Interviewer: The site centres on a tryptophan, the only one in the target, large ribosomal subunit protein bL21c from Ochrophyta. The binder is a nanobody, and both chains are numbered sequentially, without an antibody numbering scheme.

Target: MDYAIIEASGRQYWIEPKNFININRIPIKTGSTLEIRRILFVKKEESIFIGQPYLNQFKIKATVGKHFLGPKLVVFKMKPKKKYKRKSGHRQQLSRLVINTIES

Starting nanobody: QVQLQESGGGLVQAGDSLRLSCAASGRFDSILLMGWFRQAPGKEREFVAASALRTYYADSVKGRFTISRNNAKNTVYLQMNSLKPEDTAVYYCVADVVYRTGGGVKPSEDLYWGQGTQVTVSS

Backbone model:
Amino acid sequence: MDYAIIEASGRQYWIEPKNFININRIPIKTGSTLEIRRILFVKKEESIFIGQPYLNQFKIKATVGKHFLGPKLVVFKMKPKKKYKRKSGHRQQLSRLVINTIES
Amino acid sequence: QVQLQESGGGLVQAGDSLRLSCAASGRFDSILLMGWFRQAPGKEREFVAASALRTYYADSVKGRFTISRNNAKNTVYLQMNSLKPEDTAVYYCVADVVYRTGGGVKPSEDLYWGQGTQVTVSS
């Protein structure tokens, strides 16, 4: 099987053709295609390629699926003497990328 | 032809550490990559970490988890520090191997997966 490890927004993702990943929201319209160029590792056609740090000979085509909010994260800060709870909600803005192909 | 056996899962409290192990056995020449995925109930399987010539980490675990290998034992480890309730999942080992043929060496066409080990982090 083919797979790769990519970098997007300073984060690393394992990707496979016909699957998806959820990355930090990007300002690109749902349905648009894009190319991922920051590729750290590729397994393709029984060969492996390890970038130093990037593999310039490959491109990965992806389609923007949806934009959405991730799960709510709740952070509590407790002060020892004051039974004090501070609740703050945070939801990461995300974009789904559907991985189409790994091309050389 | 390759079997992966995970161990080291369990129930711990938030802030604790655990160390997972996965031993590869069977007929193969060498290991190109070993790694870890996890799946929480009702969620999709997600990448955690991988070790090849370099190491790679999902952002959610970077700085808290460390992947390492003992090549003599064909074993990968995942040291999980500062565990959080959201780390609760079944952790699966994955391996991609090379096997020796009559004409040399050939990478496997498929990834091999373990049966998984449960990690539960209570608050």

What surrounds that tryptophan?

Designer: It is the target's W14, on a face of strands that also carries Y3, I5, L40, F41, I48 and I50, along with the charged R11 and K43. The nanobody lays L33, F37, F47 and L111 against it. All structures here are computed, and every effect comes from comparing predicted interfaces, with nothing measured.

Interviewer: The first trial is K106->Y in the nanobody's CDR3, where the lysine only grazes the target's E46. How does binding shift, if at all?

Designer: The prediction shifts downward. The tyrosine finds no lasting contact, and losing a positive charge near E46 may be the cost.

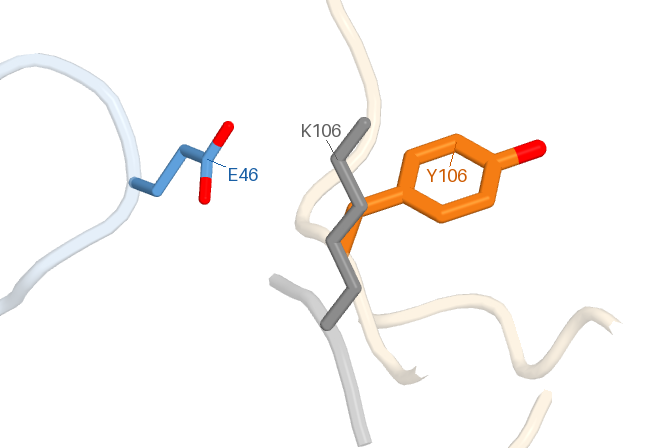
K106->Y beside the target's E46, with the old side chain gray, the new one orange and target residues blue. Each close-up shows one of several predicted models, with close polar atoms joined by dashes; some don't hold up in repeat predictions, and the text doesn't count them.

Interviewer: L33 in CDR1 rests against the target's Y3, W14 and F41. Should I expect L33->Y to boost binding?

Designer: No, expect a steep decline, with no reliable predicted pose. Those aromatic rings probably leave room for a leucine but not for another ring.

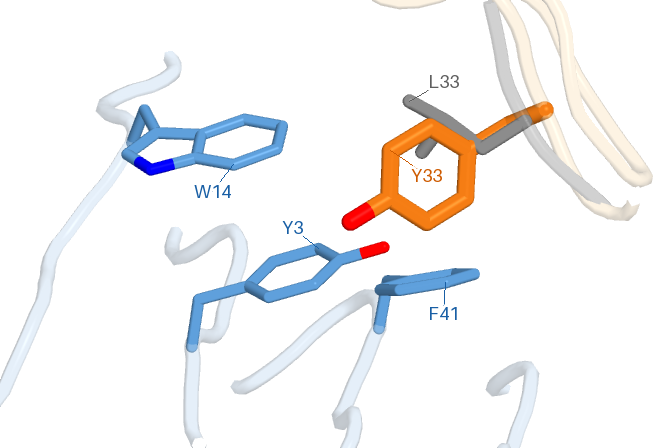
L33->Y overlaid on the earlier pose, with the target's Y3, W14 and F41.

Interviewer: L111 in CDR3 sits against the target's M1, Y3 and W14. Does L111->M make the binder weaker?

Designer: Yes, it is predicted to be weaker. Methionine keeps the same partners, and the binder's K106 even gains a salt bridge to E46, so the contacts don't explain the decline. The flexible side chain may fit less snugly.

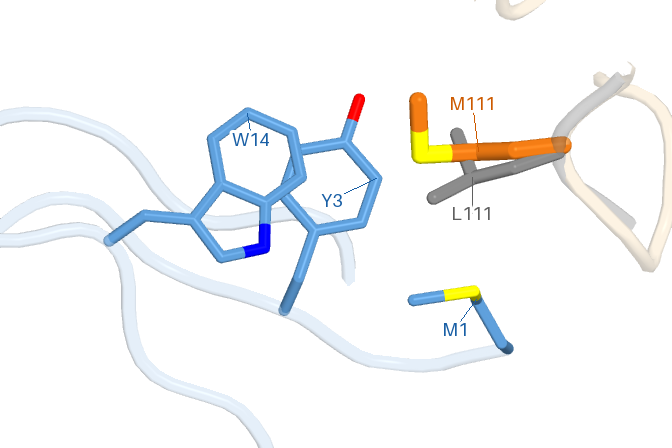
L111->M with the target's M1, Y3 and W14.

Interviewer: Y56 in CDR2 lies on the target's I5, L40 and F41. What shift comes from Y56->D together with L111->F, at the leucine beside W14?

Designer: A large predicted drop, and the pose becomes uncertain. A charge on a hydrophobic patch and extra bulk beside W14 could both hurt, but this trial cannot separate them.

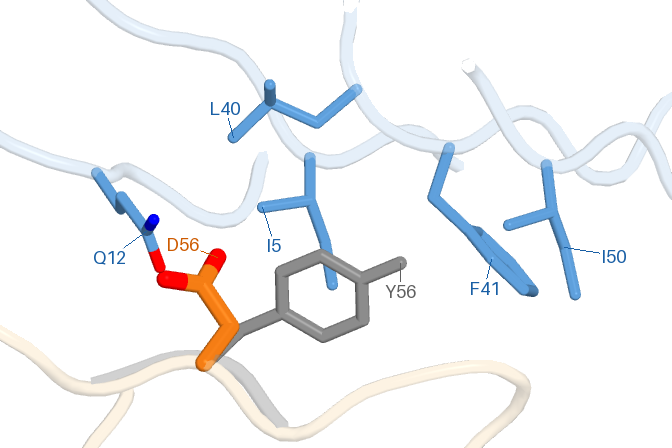
Y56->D overlaid on the earlier pose, with the target's I5, Q12, L40, F41 and I50.

Interviewer: Now Y56->N comes with D96->G. The CDR3 aspartate touches and hydrogen-bonds to the target's Y3, and forms a salt bridge with K43. Should I expect a boost?

Designer: No, expect much weaker binding, again without a dependable pose. The pair removes both the ring covering the hydrophobic patch and the acid holding Y3 and K43. Either loss might be enough.

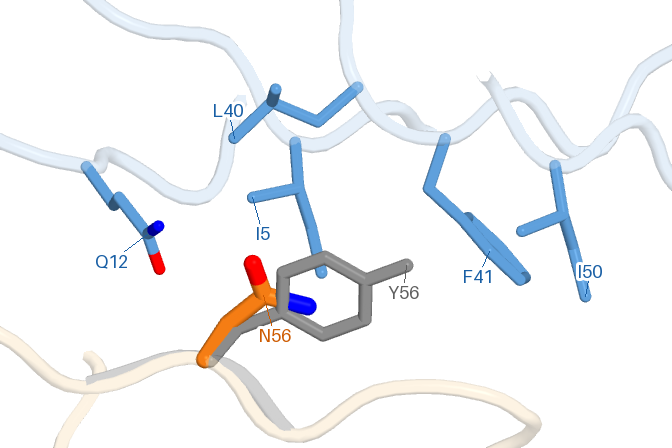
Y56->N overlaid on the earlier pose, with the target's I5, Q12, L40, F41 and I50.

Interviewer: A50 in CDR2 just brushes the target's I5 and W14, and S108 in CDR3 just brushes K43. Do A50->R and S108->Y together weaken binding?

Designer: Yes, greatly, in the prediction, and no convincing complex forms. Both put large side chains where small ones sat, so crowding is plausible, though I can't assign it to either.

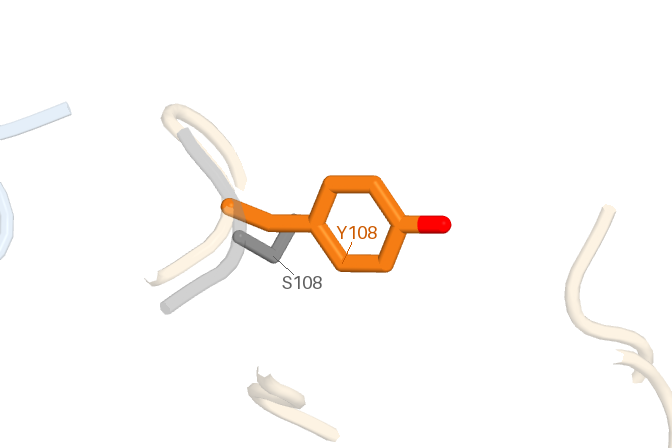
S108->Y overlaid on the earlier pose, with no target residue close enough to draw.

Interviewer: Back to the tyrosine on the target's I5, L40 and F41. Which way does Y56->W move binding?

Designer: Upward, as modelled, so this becomes the best design so far. Tryptophan keeps those contacts and also reaches the target's Q12. Its broader ring probably covers more of the hydrophobic surface.

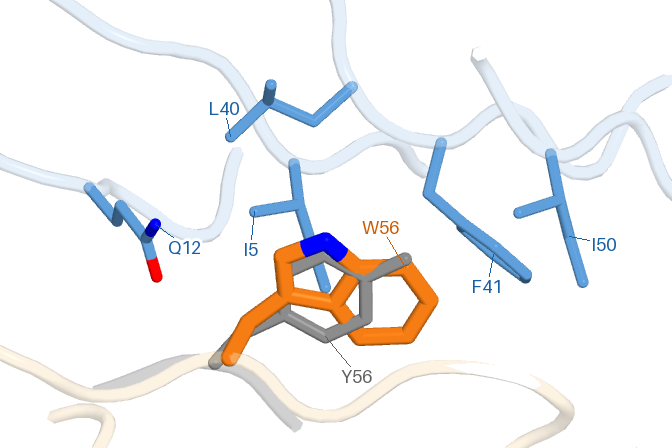
Y56->W with the target's I5, Q12, L40, F41 and I50.

Interviewer: On that background come D96->E, at the acid holding the target's Y3 and K43, and V105->T, at a CDR3 residue with no regular target contact. Is a boost likely?

Designer: Yes, one is predicted, and both edits carry forward. E96 keeps the hydrogen bond and salt bridge, and now packs against K43 instead of Y3. The binder's P107 gains K43 and I48, and S108 makes a backbone hydrogen bond to K43, while L33 loses Y3. The longer acid may let CDR3 settle closer. T105 makes no steady contact, but could still shape the loop, so the credit stays with the pair.

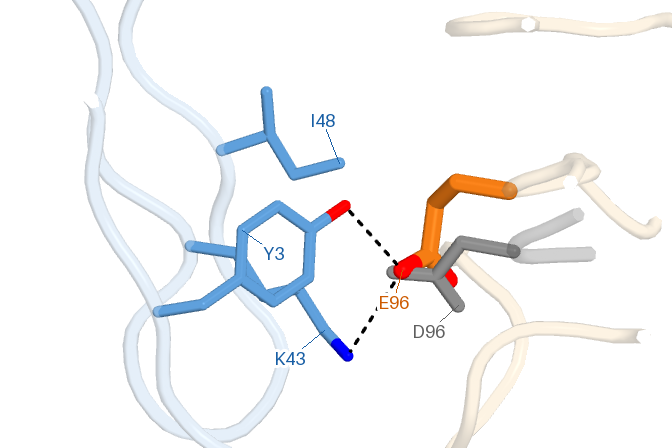
D96->E with the target's Y3, K43 and I48.

Interviewer: Does L111->V, at the leucine against the target's M1, Y3 and W14, make this design weaker?

Designer: Yes, far weaker by prediction, with no trustworthy pose. Valine is hydrophobic too, but probably too short to fill that space.

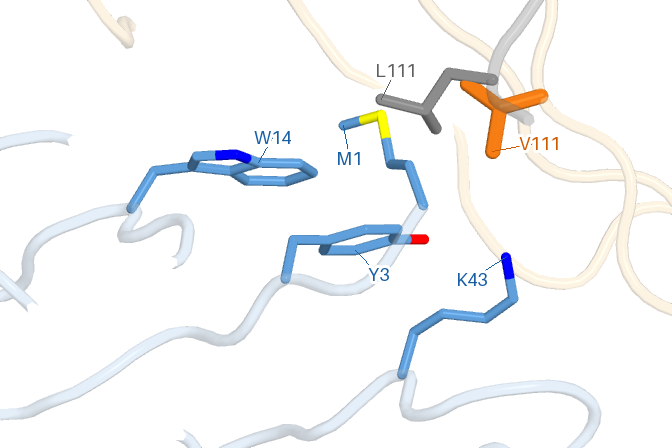
L111->V overlaid on the earlier pose, with the target's M1, Y3, W14 and K43.

Interviewer: How does binding shift with L111->F alone, at that same leucine?

Designer: The computed binding falls sharply. The ring still meets M1, Y3 and W14, but the binder loses hydrogen bonds from E96 to Y3 and from D110 to the backbone of M1. The added bulk seems to disturb its neighbours.

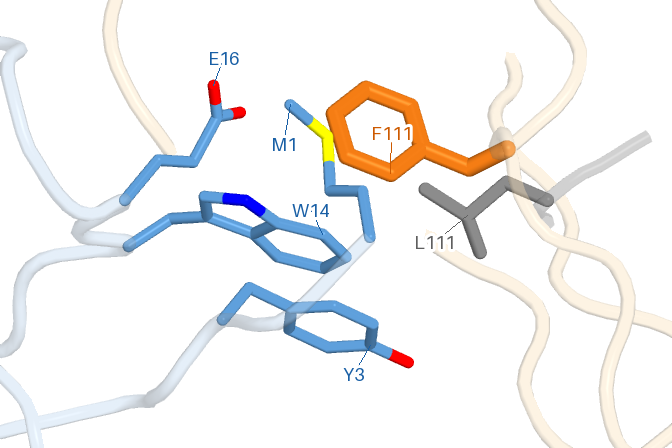
L111->F with the target's M1, Y3, W14 and E16.

Interviewer: Should I expect a boost from L111->E in that spot?

Designer: No, expect a large decline. Glutamate gives up the leucine's packing and lies near the target's E16, where the like charges probably repel. The binder's E109 also nears E46. Although K106 and P107 pick up contacts, P107 loses K43, and W56 loses a contact it has by now with I50.

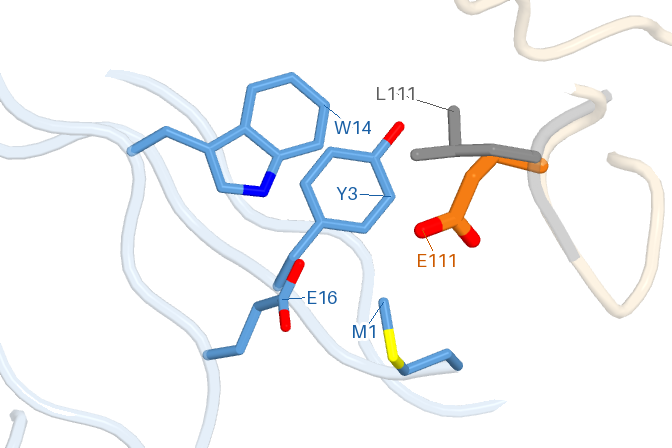
L111->E with the target's M1, Y3, W14 and E16.

Interviewer: Does the uncharged L111->N weaken binding there?

Designer: Yes, the predicted loss is large. Asparagine hardly reaches M1, Y3 and W14, and P107 again loses K43. It resembles leucine in outline, but a polar amide likely suits these nonpolar surfaces poorly.

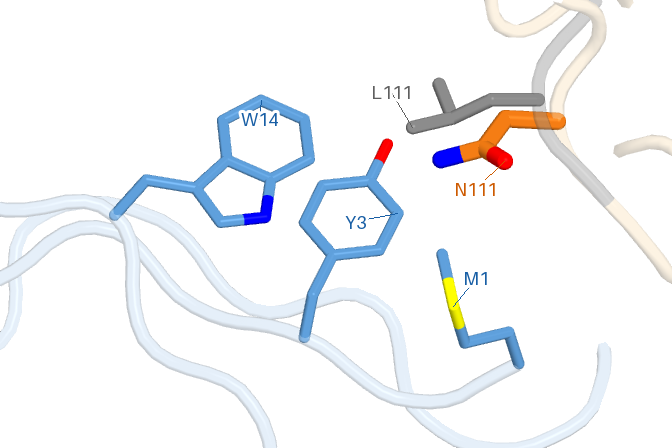
L111->N with the target's M1, Y3 and W14.

Interviewer: And what shift follows from swapping that leucine for its isomer, L111->I?

Designer: A steep predicted fall, with the pose left in doubt. Isoleucine has the same volume but branches nearer the backbone. I infer that this position needs leucine's shape as well as its hydrophobicity.

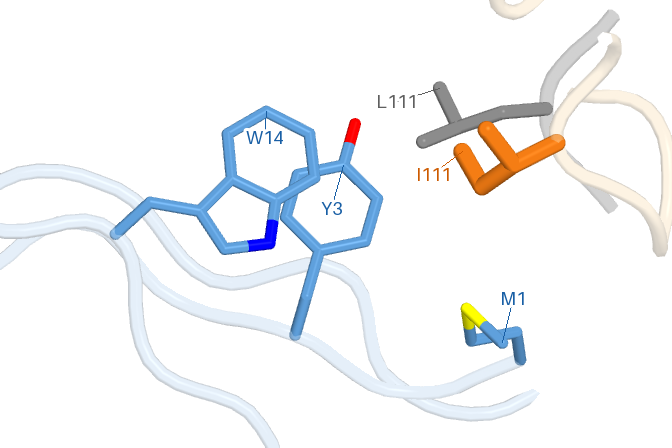
L111->I with the target's M1, Y3 and W14.

Interviewer: W56 covers the target's I5, Q12, L40, F41 and I50, and E96 holds Y3 and K43. Should W56->F with E96->D boost binding?

Designer: No, expect a decline. F56 misses I50. D96 keeps the hydrogen bond and salt bridge, and it and L33 pack against Y3 again, but P107 loses I48, and the backbone bonds from S108 and E109 to K43 go. This fits the longer acid helping to seat CDR3, though the smaller ring may share the blame.

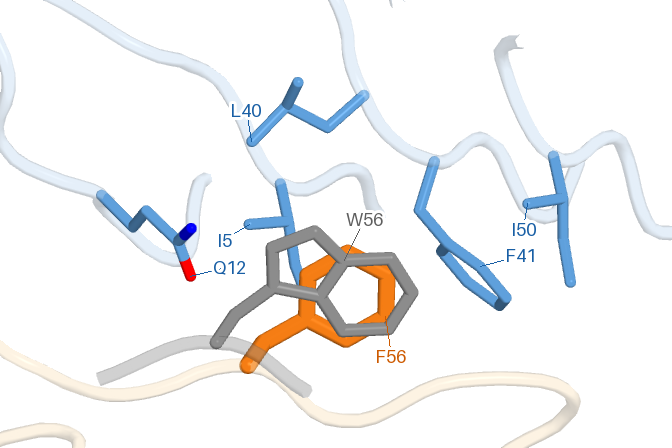
W56->F with the target's I5, Q12, L40, F41 and I50.

Interviewer: L32 in CDR1 leans on the target's I48. Does L32->I make the binder weaker?

Designer: No, it is predicted to be stronger, and this is now the best design so far. I32 touches the same I48, so the contacts offer no explanation. Its branching may fit that surface better or steady the loop.

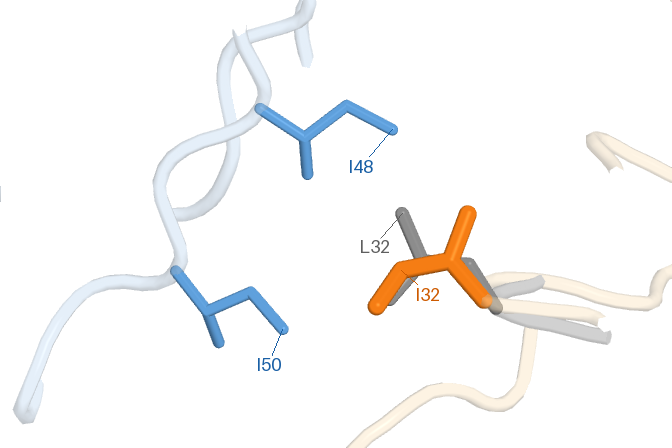
L32->I with the target's I48 and I50.

Interviewer: With I32 in place, how does L111->F shift binding, at the leucine on the target's M1, Y3 and W14?

Designer: Far downward in the prediction. The ring keeps those partners, but the binder shifts its pose and W56 comes away from I50. Once more, the bulk seems to be accommodated at the expense of other contacts.

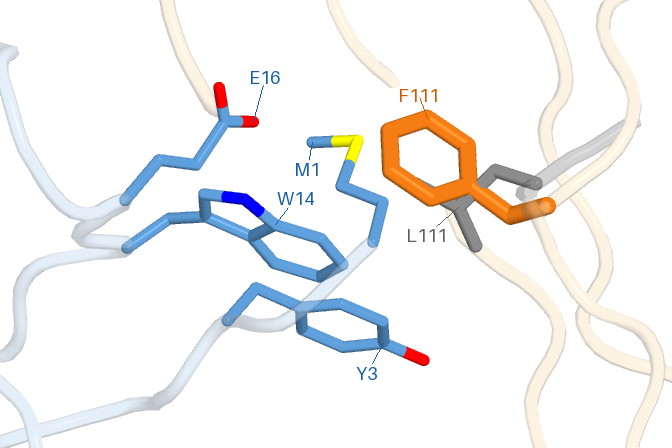
L111->F in the I32 design, with the target's M1, Y3, W14 and E16.

Interviewer: L33 now rests on the target's W14 and F41, while E109 in CDR3 makes backbone hydrogen bonds to M1 and K43. Should I expect a boost from L33->P with E109->Q?

Designer: No, expect a severe decline, with no credible pose. Proline could distort CDR1 and cover the rings less well, whereas glutamine could in principle keep backbone bonds. I suspect the proline, but neither edit appears alone.

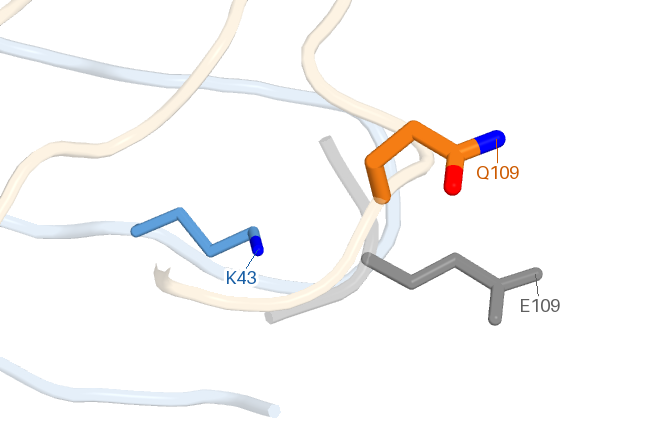
E109->Q overlaid on the earlier pose, with the target's K43.

Interviewer: L53 in CDR2 touches the target's I50. Does L53->V weaken binding?

Designer: No, predicted binding is about the same, and the best design so far keeps its leucine. Valine still meets I50, although W56 loses it. A smaller hydrophobic side chain seems adequate here.

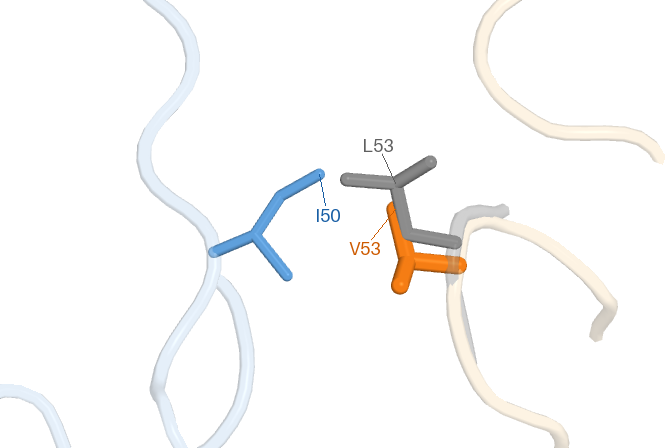
L53->V with the target's I50.

Interviewer: S108 hydrogen-bonds through its backbone to the target's K43. Does binding shift with S108->G?

Designer: It is modelled to shift downward. That bond survives and I32 gains F41, but the binder's E109 approaches the like-charged E46, W56 loses I50, and R54 loses its hydrogen bond to the backbone of G51. Glycine may loosen CDR3 enough to unsettle the wider interface.

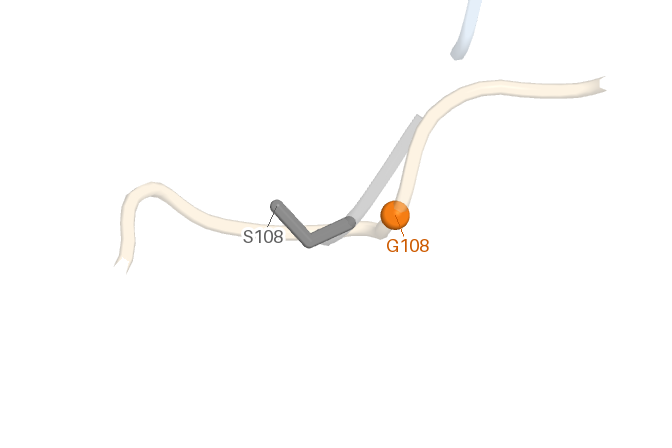
S108->G, with no target residue close enough to draw.

Interviewer: Which design is best overall?

Designer: The one carrying L32->I, Y56->W, D96->E and V105->T. It is predicted to bind far better than the start, with a confidently modelled interface.

Final nanobody: QVQLQESGGGLVQAGDSLRLSCAASGRFDSIILMGWFRQAPGKEREFVAASALRTWYADSVKGRFTISRNNAKNTVYLQMNSLKPEDTAVYYCVAEVVYRTGGGTKPSEDLYWGQGTQVTVSS

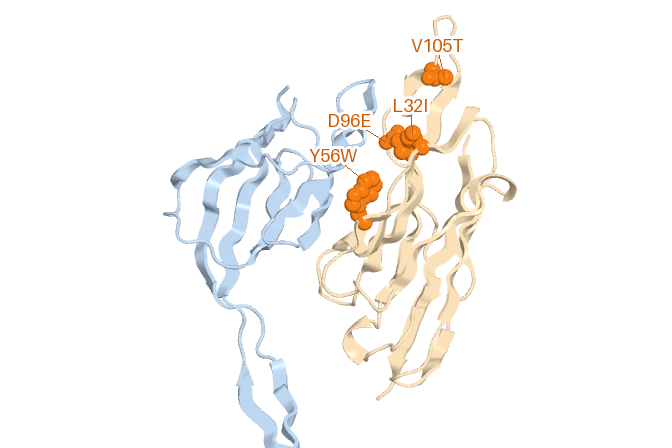
The final complex, with the target pale blue, the binder pale orange and the side chains that differ from the start as orange spheres.

Interviewer: So what does this target want from a binder?

Designer: The predictions favor close-fitting hydrophobic cover for its strands. Around the target's W14, that means the binder's leucines at 33 and 111, backed by F37 and F47, with 111 accepting none of the substitutes tried. The patch formed by the target's I5, L40, F41 and I50 favors a broad aromatic at 56, tryptophan above all. Isoleucine at 32 suits I48, and either leucine or valine at 53 suits I50.

Among polar contacts, they favor glutamate at 96, seen together with T105, to hold the target's Y3 and K43. Lysine at 106 pairs with E46, and serine at 108 belongs to a stretch of CDR3 whose backbone binds K43 and M1. The binder's D59 also pairs with R11, though no trial probes it.

They disfavor extra bulk at 33 or 111, a polar or acidic residue at 111, and glycine at 108. Small polar residues at 56, proline at 33 and large residues at 50 and 108 also look risky, though that evidence comes only from paired edits.